# Fitting a nanobody to a helical face of ferredoxin

A mostly helical protein surface poses a mixed chemical problem. At this site, alanine, valine, methionine and tyrosine lie among histidines, amides and charged side chains. A binder has to cover the nonpolar patches while leaving the polar groups access to partners or to water.

The target is a ferredoxin from Ktedonobacter, possibly a single domain of it: MHEPIIESHLQQYTQACNYCHAVCEQTLHYCLHKGGRLLQGDCVQALIDCSQICQLTQDLTLRQSPLQERARDLCAEACHRCTQTCQQFQEDAQMHACANMCQQCATACQ

The starting binder is a 114-residue nanobody (VHH): QVQLQESGGGLVQAGGSLRLSCAASGSLSSMNVAGWYRQAPGKQREFVAISFLPFTDYAGSVKGRFTISRDNAKNTVYLQMNSLEPEDTAVYYCNVIKGGEEYWGQGTQVTVSA

The two are predicted to dock like this:
Amino acid sequence: MHEPIIESHLQQYTQACNYCHAVCEQTLHYCLHKGGRLLQGDCVQALIDCSQICQLTQDLTLRQSPLQERARDLCAEACHRCTQTCQQFQEDAQMHACANMCQQCATACQ
Amino acid sequence: QVQLQESGGGLVQAGGSLRLSCAASGSLSSMNVAGWYRQAPGKQREFVAISFLPFTDYAGSVKGRFTISRDNAKNTVYLQMNSLEPEDTAVYYCNVIKGGEEYWGQGTQVTVSA
């Protein structure tokens, strides 16, 4: 085995955060455009929180900030909440994709 | 505006294979959610497969037998269906989300005979 495990591990954090940030922004736009039940409850708040926290975590990880572990813990929590919220609308393709990506990100950040 | 056209449906014996295609009139990228859904007579439309970025997901009833793929250069989404069973008989619909808008195809009939 070569160094791919170490480099792959760091890339997995930042790539997962990057994808999750992107999908949360796209899903927020989608929810605001479509309206209705997608605007109820905590869905919009969870998407905004997850998007912002994922971007922050990516930045802190890339800079190797001493805050990065705490940021990843917070990111896992935000992504988990976002996963649960999006799963309430699993019949909608955008919400399904968002839930999947948020779940992957939560797992990557543990 | 995106128009979606499904093709590749038909009649097949149980155990057979079909490949569905969904051609989009506009450009697609991996950032556009794409999926397949199906509706059997008298039932609600149900999820089959979805593709987004490097990820795919499948309904439990089709996992291992169906594969979603896409060729973004051809603006086309595919569903490879292997080991077909009579329970797979349905109209299959393509779904794409682009620019905050949800687009559906007209559907293609798949009939699996015993």
């Amino acid at each position: 085995m070569h160094e791919p495990i170490i480099e792959s591990h760091l890339q997995q954090y930042t790539q997962a955060c990057n994808y999750c940030h992107a999908v949360c922004e796209q899903t927020l736009h989608y929810c605001l455009h479509k309206g209705g039940r997608l605007l109820q409850g905590d869905c919009v708040q969870a998407l905004i929180d997850c998007s912002q926290i994922c971007q922050l975590t990516q930045d802190l990880t890339l800079r190797q900030s001493p805050l990065q572990e705490r940021a990843r813990d917070l990111c896992a929590e935000a992504c988990h909440r976002c996963t649960q919220t999006c799963q309430q609308f699993q019949e909608d393709a955008q919400m399904h994709a968002c839930a999947n990506m948020c779940q992957q990100c939560a797992t990557a950040c543990q | 505006q995106v128009q979606l056209q499904e093709s590749g449906g038909g009649l097949v014996q149980a155990g057979g294979s079909l490949r569905l295609s969904c051609a989009a009139s506009g450009s697609l990228s991996s950032m556009n959610v794409a999926g397949w859904y199906r509706q059997a007579p008298g039932k609600q439309r149900e999820f089959v497969a979805i593709s987004f970025l490097p990820f795919t997901d499948y309904a439990g009833s089709v996992k291992g037998r169906f594969t979603i793929s896409r060729d973004n250069a051809k603006n086309t989404v595919y569903l490879q269906m292997n080991s077909l069973e009579p329970e797979d008989t349905a109209v299959y619909y393509c779904n794409v989300i682009k620019g905050g808008e949800e687009y559906w195809g007209q559907g293609t009939q798949v009939t699996v005979s015993a």

Every structure and binding effect described here is inferred by computation, not observed in an experiment. Numbering runs sequentially along each chain and follows no antibody scheme. Each step mutates the binder of the current lead, meaning the best design so far.

## 1. S29T+L53F+P54Q

Problem: Is the S29T+L53F+P54Q variant predicted to bind more tightly or more loosely than the starting design?

Solution: Far more tightly, by prediction, and it becomes the current lead. In CDR2, L53 rests only against target Y19, whereas F53 also reaches A22, V23 and Q26. Binder F52 gains contact with target N100 and M101. Q54 lies against Y19 as the proline did, and position 29 in CDR1 makes no lasting contact either way. A broad ring plausibly covers this helix better than leucine, but the three mutations arrive together and share the credit.

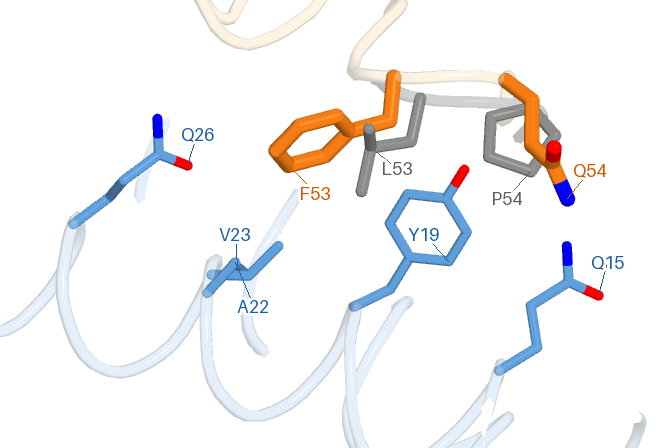
L53F and P54Q beside target Q15, Y19, A22, V23 and Q26, with old side chains gray, new ones orange and target residues blue. In every panel, a dashed line is a polar contact in that particular model; the discussion ignores those that don't recur across predictions.

## 2. F53M

Problem: Might the F53M variant be expected to bind more poorly?

Solution: Yes, poorer binding is expected, so F53 stays. Methionine keeps target Y19 but gives up A22, V23 and Q26, leaving the same footprint as the original leucine. This suggests that being hydrophobic is not enough here, and that the width of the ring matters.

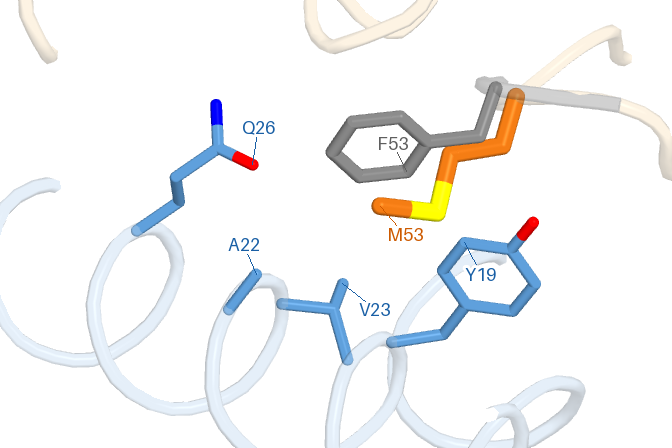
F53M beside target Y19, A22, V23 and Q26.

## 3. M31N+F52Y+F53V

Problem: If the current lead acquires M31N+F52Y+F53V, which way does predicted binding move?

Solution: Sharply downward, and the lead stands. The variant has no reliable pose, so only the old contacts can be read. M31 in CDR1 lies against target Q26 and hydrogen-bonds to it through the backbone, while F52 and F53 span two helices. Valine probably covers too little, and tyrosine brings a hydroxyl to a largely nonpolar patch, but the effects cannot be separated.

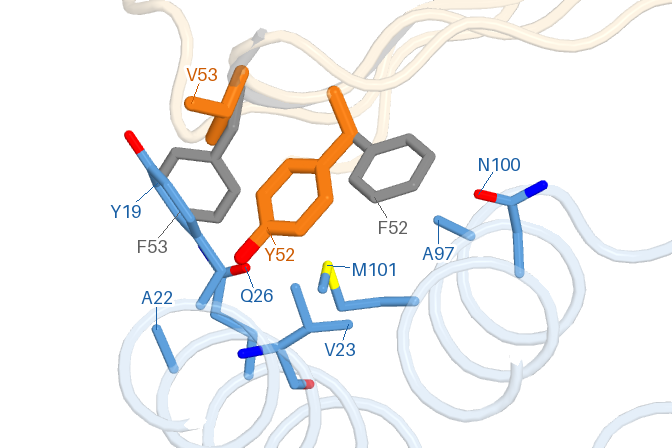
F52Y and F53V, laid onto the lead's pose, near target Y19, A22, V23, Q26, A97, N100 and M101.

## 4. I97N

Problem: Imagine a binder that differs from the current lead only by I97N. How does its predicted affinity compare?

Solution: It is much lower, and isoleucine is kept. I97 in CDR3 nestles against target Y30 and Q94; with asparagine, the model finds no convincing complex. An amide of similar size pays more to leave water, so the likely lesson is that this spot needs a nonpolar side chain.

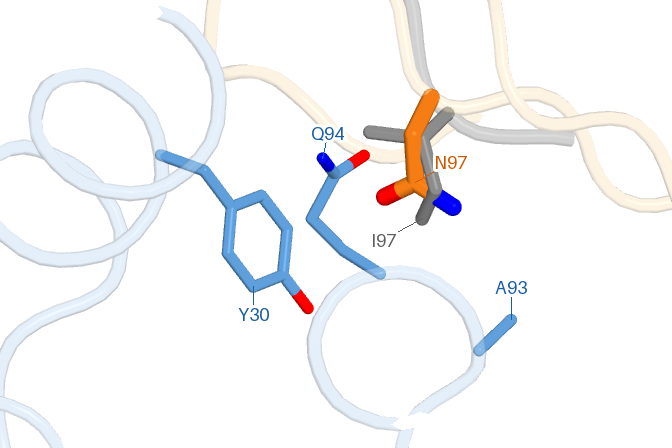
I97N beside target Y30, A93 and Q94.

## 5. F52L+F53P+G100Y

Problem: Does F52L+F53P+G100Y make this a weaker binder in the model?

Solution: Yes, a far weaker one, with no dependable pose, and it is set aside. Both CDR2 rings at 52 and 53 disappear, and proline constrains the loop's backbone. In CDR3, G100 only grazes target H29, Y30 and H33, where a tyrosine might be crowded. Any of these could contribute.

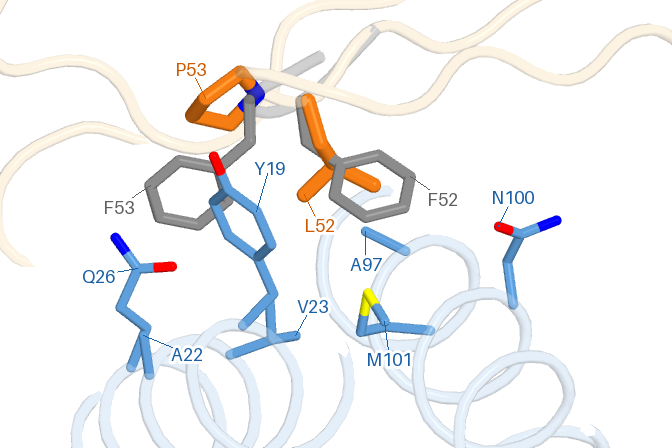
F52L and F53P, laid onto the lead's pose, near target Y19, A22, V23, Q26, A97, N100 and M101.

## 6. N95T

Problem: Does the model have the N95T variant binding more tightly or more loosely than the current lead?

Solution: More tightly in the model, and T95 is carried forward. This residue at the base of CDR3 just brushes target A93, both before and after, so the contacts do not explain the gain. Threonine favors β-strands and may steady the start of the loop, though that is conjecture.

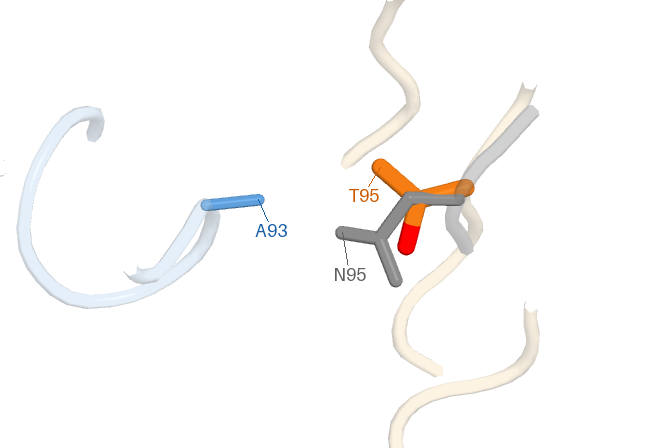
N95T beside target A93.

## 7. Q54P+F55D+I97V

Problem: Should we expect poorer binding from Q54P+F55D+I97V?

Solution: Yes, much poorer binding is expected, and the lead is unchanged. In CDR2, F55 lies across target Y19, M101 and Q104, while D55 offers only a hydrogen bond to Q104. The shorter V97 keeps target Y30 and Q94 but loses A93, and P54 still meets Y19. Binder F52 and F53 both slip off target V23, and F53 also leaves A22. The combined loss of nonpolar cover probably outweighs the new bond.

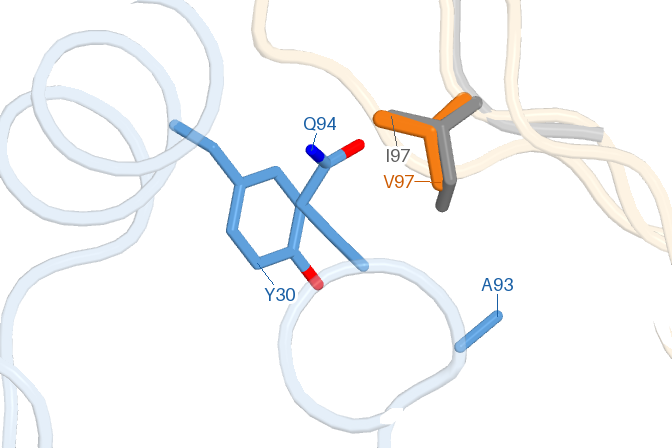
I97V beside target Y30, A93 and Q94.

## 8. F52L+F53L+G100N

Problem: Suppose the current lead takes on F52L+F53L+G100N. In which direction is binding predicted to go?

Solution: A long way down, most likely, so none of these is kept. No trustworthy pose emerges. Leucine preserves the hydrophobic character of binder positions 52 and 53 but offers less surface, and in the starting design L53 reaches only target Y19. The asparagine replacing binder G100 may add a problem of its own.

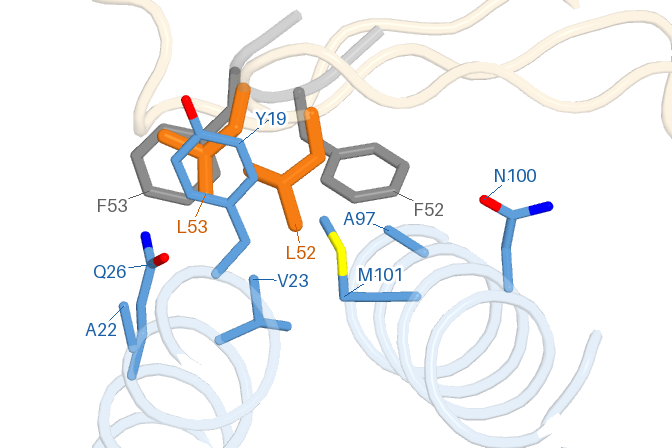
F52L and F53L beside target Y19, A22, V23, Q26, A97, N100 and M101.

## 9. F52Y+G100A

Problem: Picture the current lead with only F52Y+G100A added. How does its modelled affinity compare?

Solution: Modelled affinity is far lower, and the lead stays. The mutations add just a hydroxyl and a methyl group, yet the model cannot place the binder with confidence. F52 sits among target V23, A97, N100 and M101, where a hydroxyl may lack room or a partner. Alternatively, CDR3 may need glycine's backbone freedom.

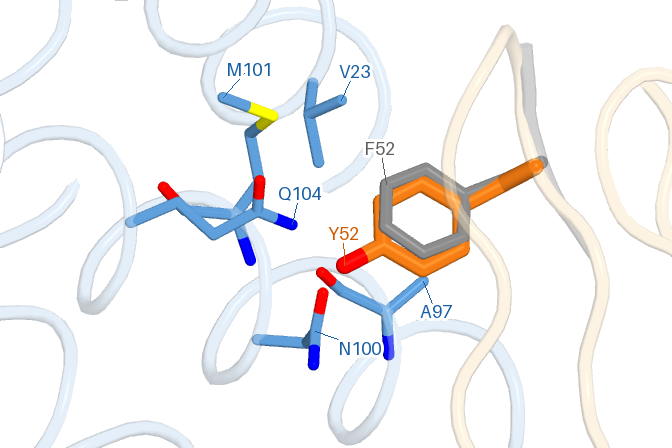
F52Y, laid onto the lead's pose, near target V23, A97, N100, M101 and Q104.

## 10. E101D+E102D

Problem: Would E101D+E102D make this a weaker binder, according to the prediction?

Solution: Not weaker; it is predicted to be stronger, and becomes the current lead. Both CDR3 acids shorten by one carbon. D101 keeps the hydrogen bond to target H33 but no longer rests against it. D102 keeps the salt bridge with target K34, loses a hydrogen bond to Y30, and no longer sits close to the negative D92. Reduced repulsion and less flexible side chains may explain the gain, although neither mutation is tested alone.

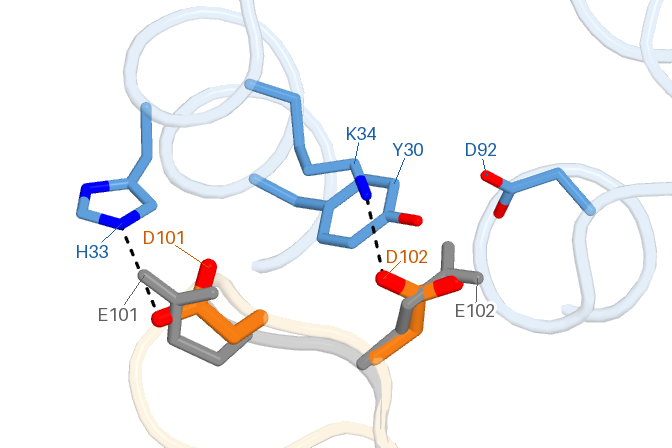
E101D and E102D beside target Y30, H33, K34 and D92.

## 11. D57N+D101G

Problem: With D57N+D101G, is predicted binding tighter or looser than the current lead's?

Solution: Looser, by prediction, so both aspartates remain. D57 in CDR2 hydrogen-bonds to target H96 and N100; N57 still touches N100 but bonds only to H96. G101 loses the bond to target H33 and merely skims Y30. Framework Y37 gains a hydrogen bond to the backbone of target Q90, and binder D102 settles against Y30, but these apparently do not make up the loss.

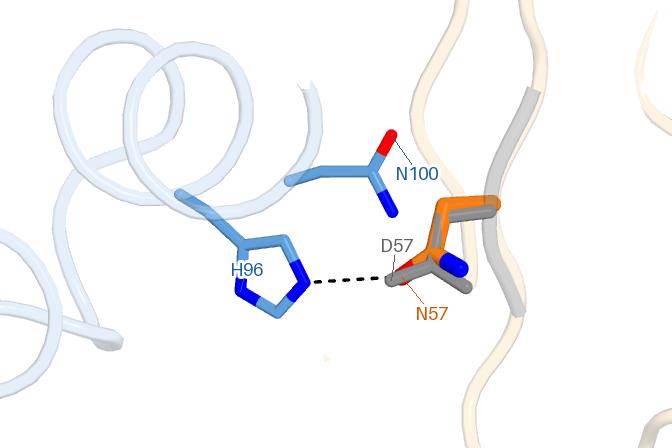
D57N beside target H96 and N100.

## 12. D57Y

Problem: Might D57Y be expected to bind the target less well?

Solution: Yes, far less well is the expectation, and D57 is retained. Tyrosine touches target N100 and Q104 and hydrogen-bonds to Q104, but forfeits the bonds to H96 and N100. Elsewhere, binder Y37 loses its bond to the backbone of target A93, F52 leaves N100, and F53 leaves Q26. The bulky ring seems to disturb the wider fit while replacing a compact acceptor that served two partners.

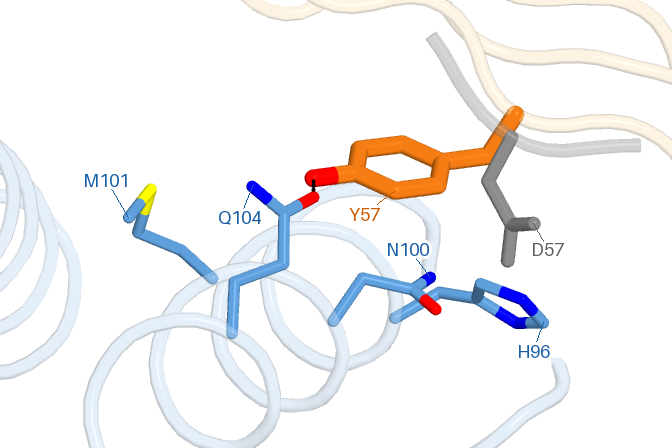
D57Y beside target H96, N100, M101 and Q104.

## 13. D57H+D101G

Problem: Were the current lead to acquire D57H+D101G, where would predicted binding head?

Solution: Steeply downward, leaving the lead in place. H57 keeps the bond to target N100 but loses H96. G101 again gives up target H33, and binder F55 loses contact with Q104. Step 11 shares D101G and falls less, which suggests that histidine suits position 57 less well than asparagine, the closer match to aspartate's shape.

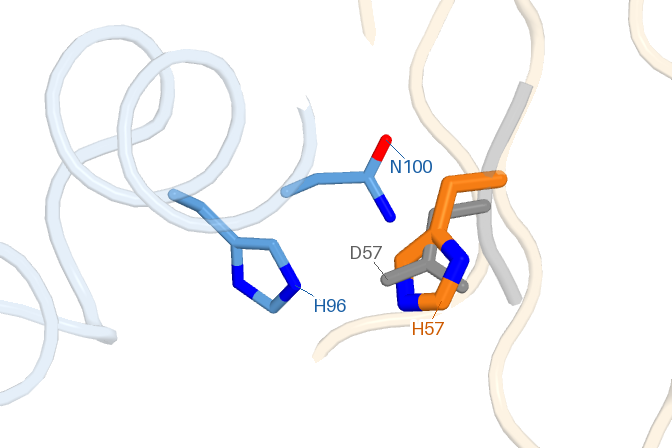
D57H beside target H96 and N100.

## 14. F52T

Problem: Imagine that F52T is the only difference from the current lead. How does the expected affinity compare?

Solution: Expected affinity is much lower, with no credible pose, and F52 stays. Here position 52 changes alone. Phenylalanine bridges target V23 on one helix and A97, N100 and M101 on another. Threonine is probably too short and polar to do so, and the ring's size may also matter in the earlier leucine variants.

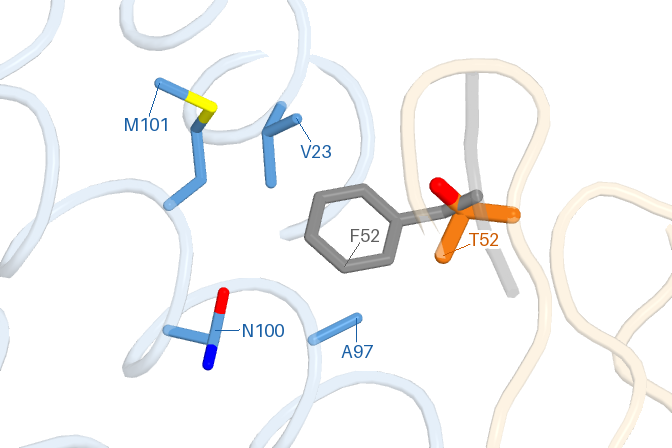
F52T beside target V23, A97, N100 and M101.

## 15. D57L+D101N

Problem: Is D57L+D101N predicted to weaken binding?

Solution: Yes, it is predicted to weaken binding greatly, and is not adopted. The binder's placement becomes uncertain. Leucine cannot form D57's side-chain hydrogen bonds to target H96 and N100, and asparagine removes the charge facing target H33. The result fits a preference for acids opposite these histidines without showing which matters more.

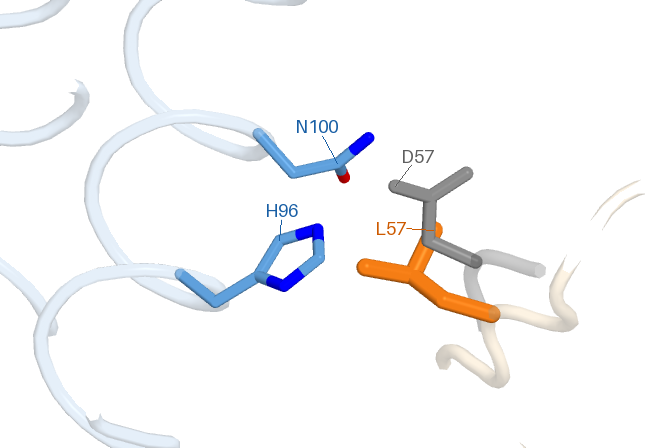
D57L beside target H96 and N100.

## 16. T95W

Problem: Is the T95W variant modelled as binding more tightly or more loosely than the current lead?

Solution: Far more loosely in the model, which yields no firm pose, so T95 is kept. Threonine makes only glancing contact with target A93, but light contact need not mean spare room. Tryptophan probably crowds the target or the binder's own CDR3.

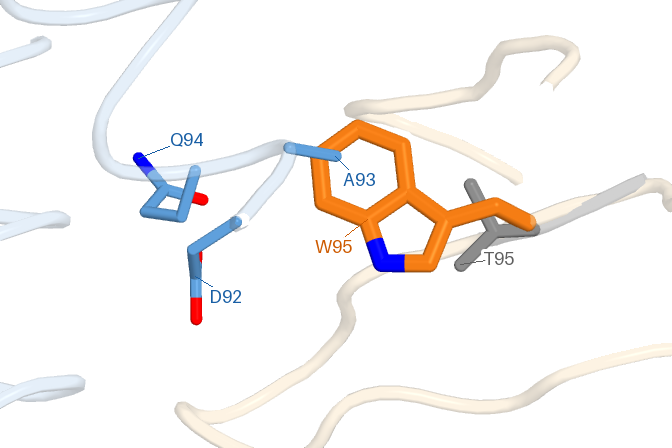
T95W, laid onto the lead's pose, near target D92, A93 and Q94.

## What this target wants

The best design overall comes from step 10 and carries S29T+L53F+P54Q+N95T+E101D+E102D. It has a confidently modelled interface and is predicted to bind far better than the starting design.

Its sequence is: QVQLQESGGGLVQAGGSLRLSCAASGSLTSMNVAGWYRQAPGKQREFVAISFFQFTDYAGSVKGRFTISRDNAKNTVYLQMNSLEPEDTAVYYCTVIKGGDDYWGQGTQVTVSA

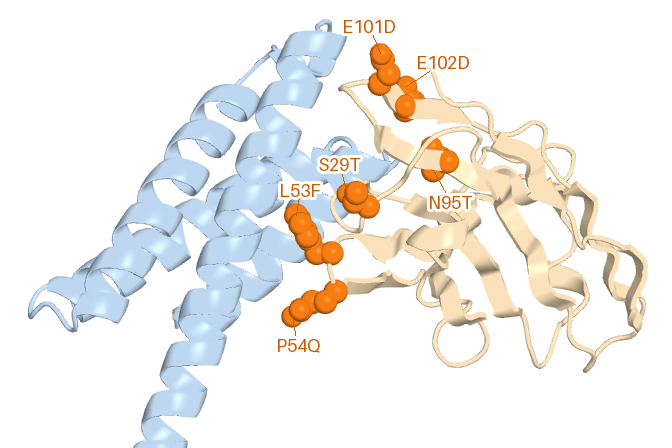
The final complex, with the target pale blue, the binder pale orange and side chains that differ from the start as orange spheres.

The predictions favor an aromatic CDR2, with F52 bridging the helices at target V23 and M101, and F53 covering target Y19 through Q26. Binder F55 extends this patch to target Q104, though it is never tested alone. In CDR3 they favor nonpolar I97 against target Y30, A93 and Q94, and a small threonine at 95. Binder V33, Y37, F47 and I50, all left unmutated, add cover between target E91 and A97.

For polar contacts, the predictions favor short acids: binder D57 facing target H96 and N100, D101 facing H33, and D102 paired with K34 and clear of D92. Binder Q54 and the M31 backbone add hydrogen bonds to target Y19 and Q26, respectively.

They argue against smaller side chains at binder positions 52 and 53, a polar amide at 97, and large rings at 57 or 95. Binder G100 is safest left alone, although it is only ever changed alongside F52 and its own role remains unresolved.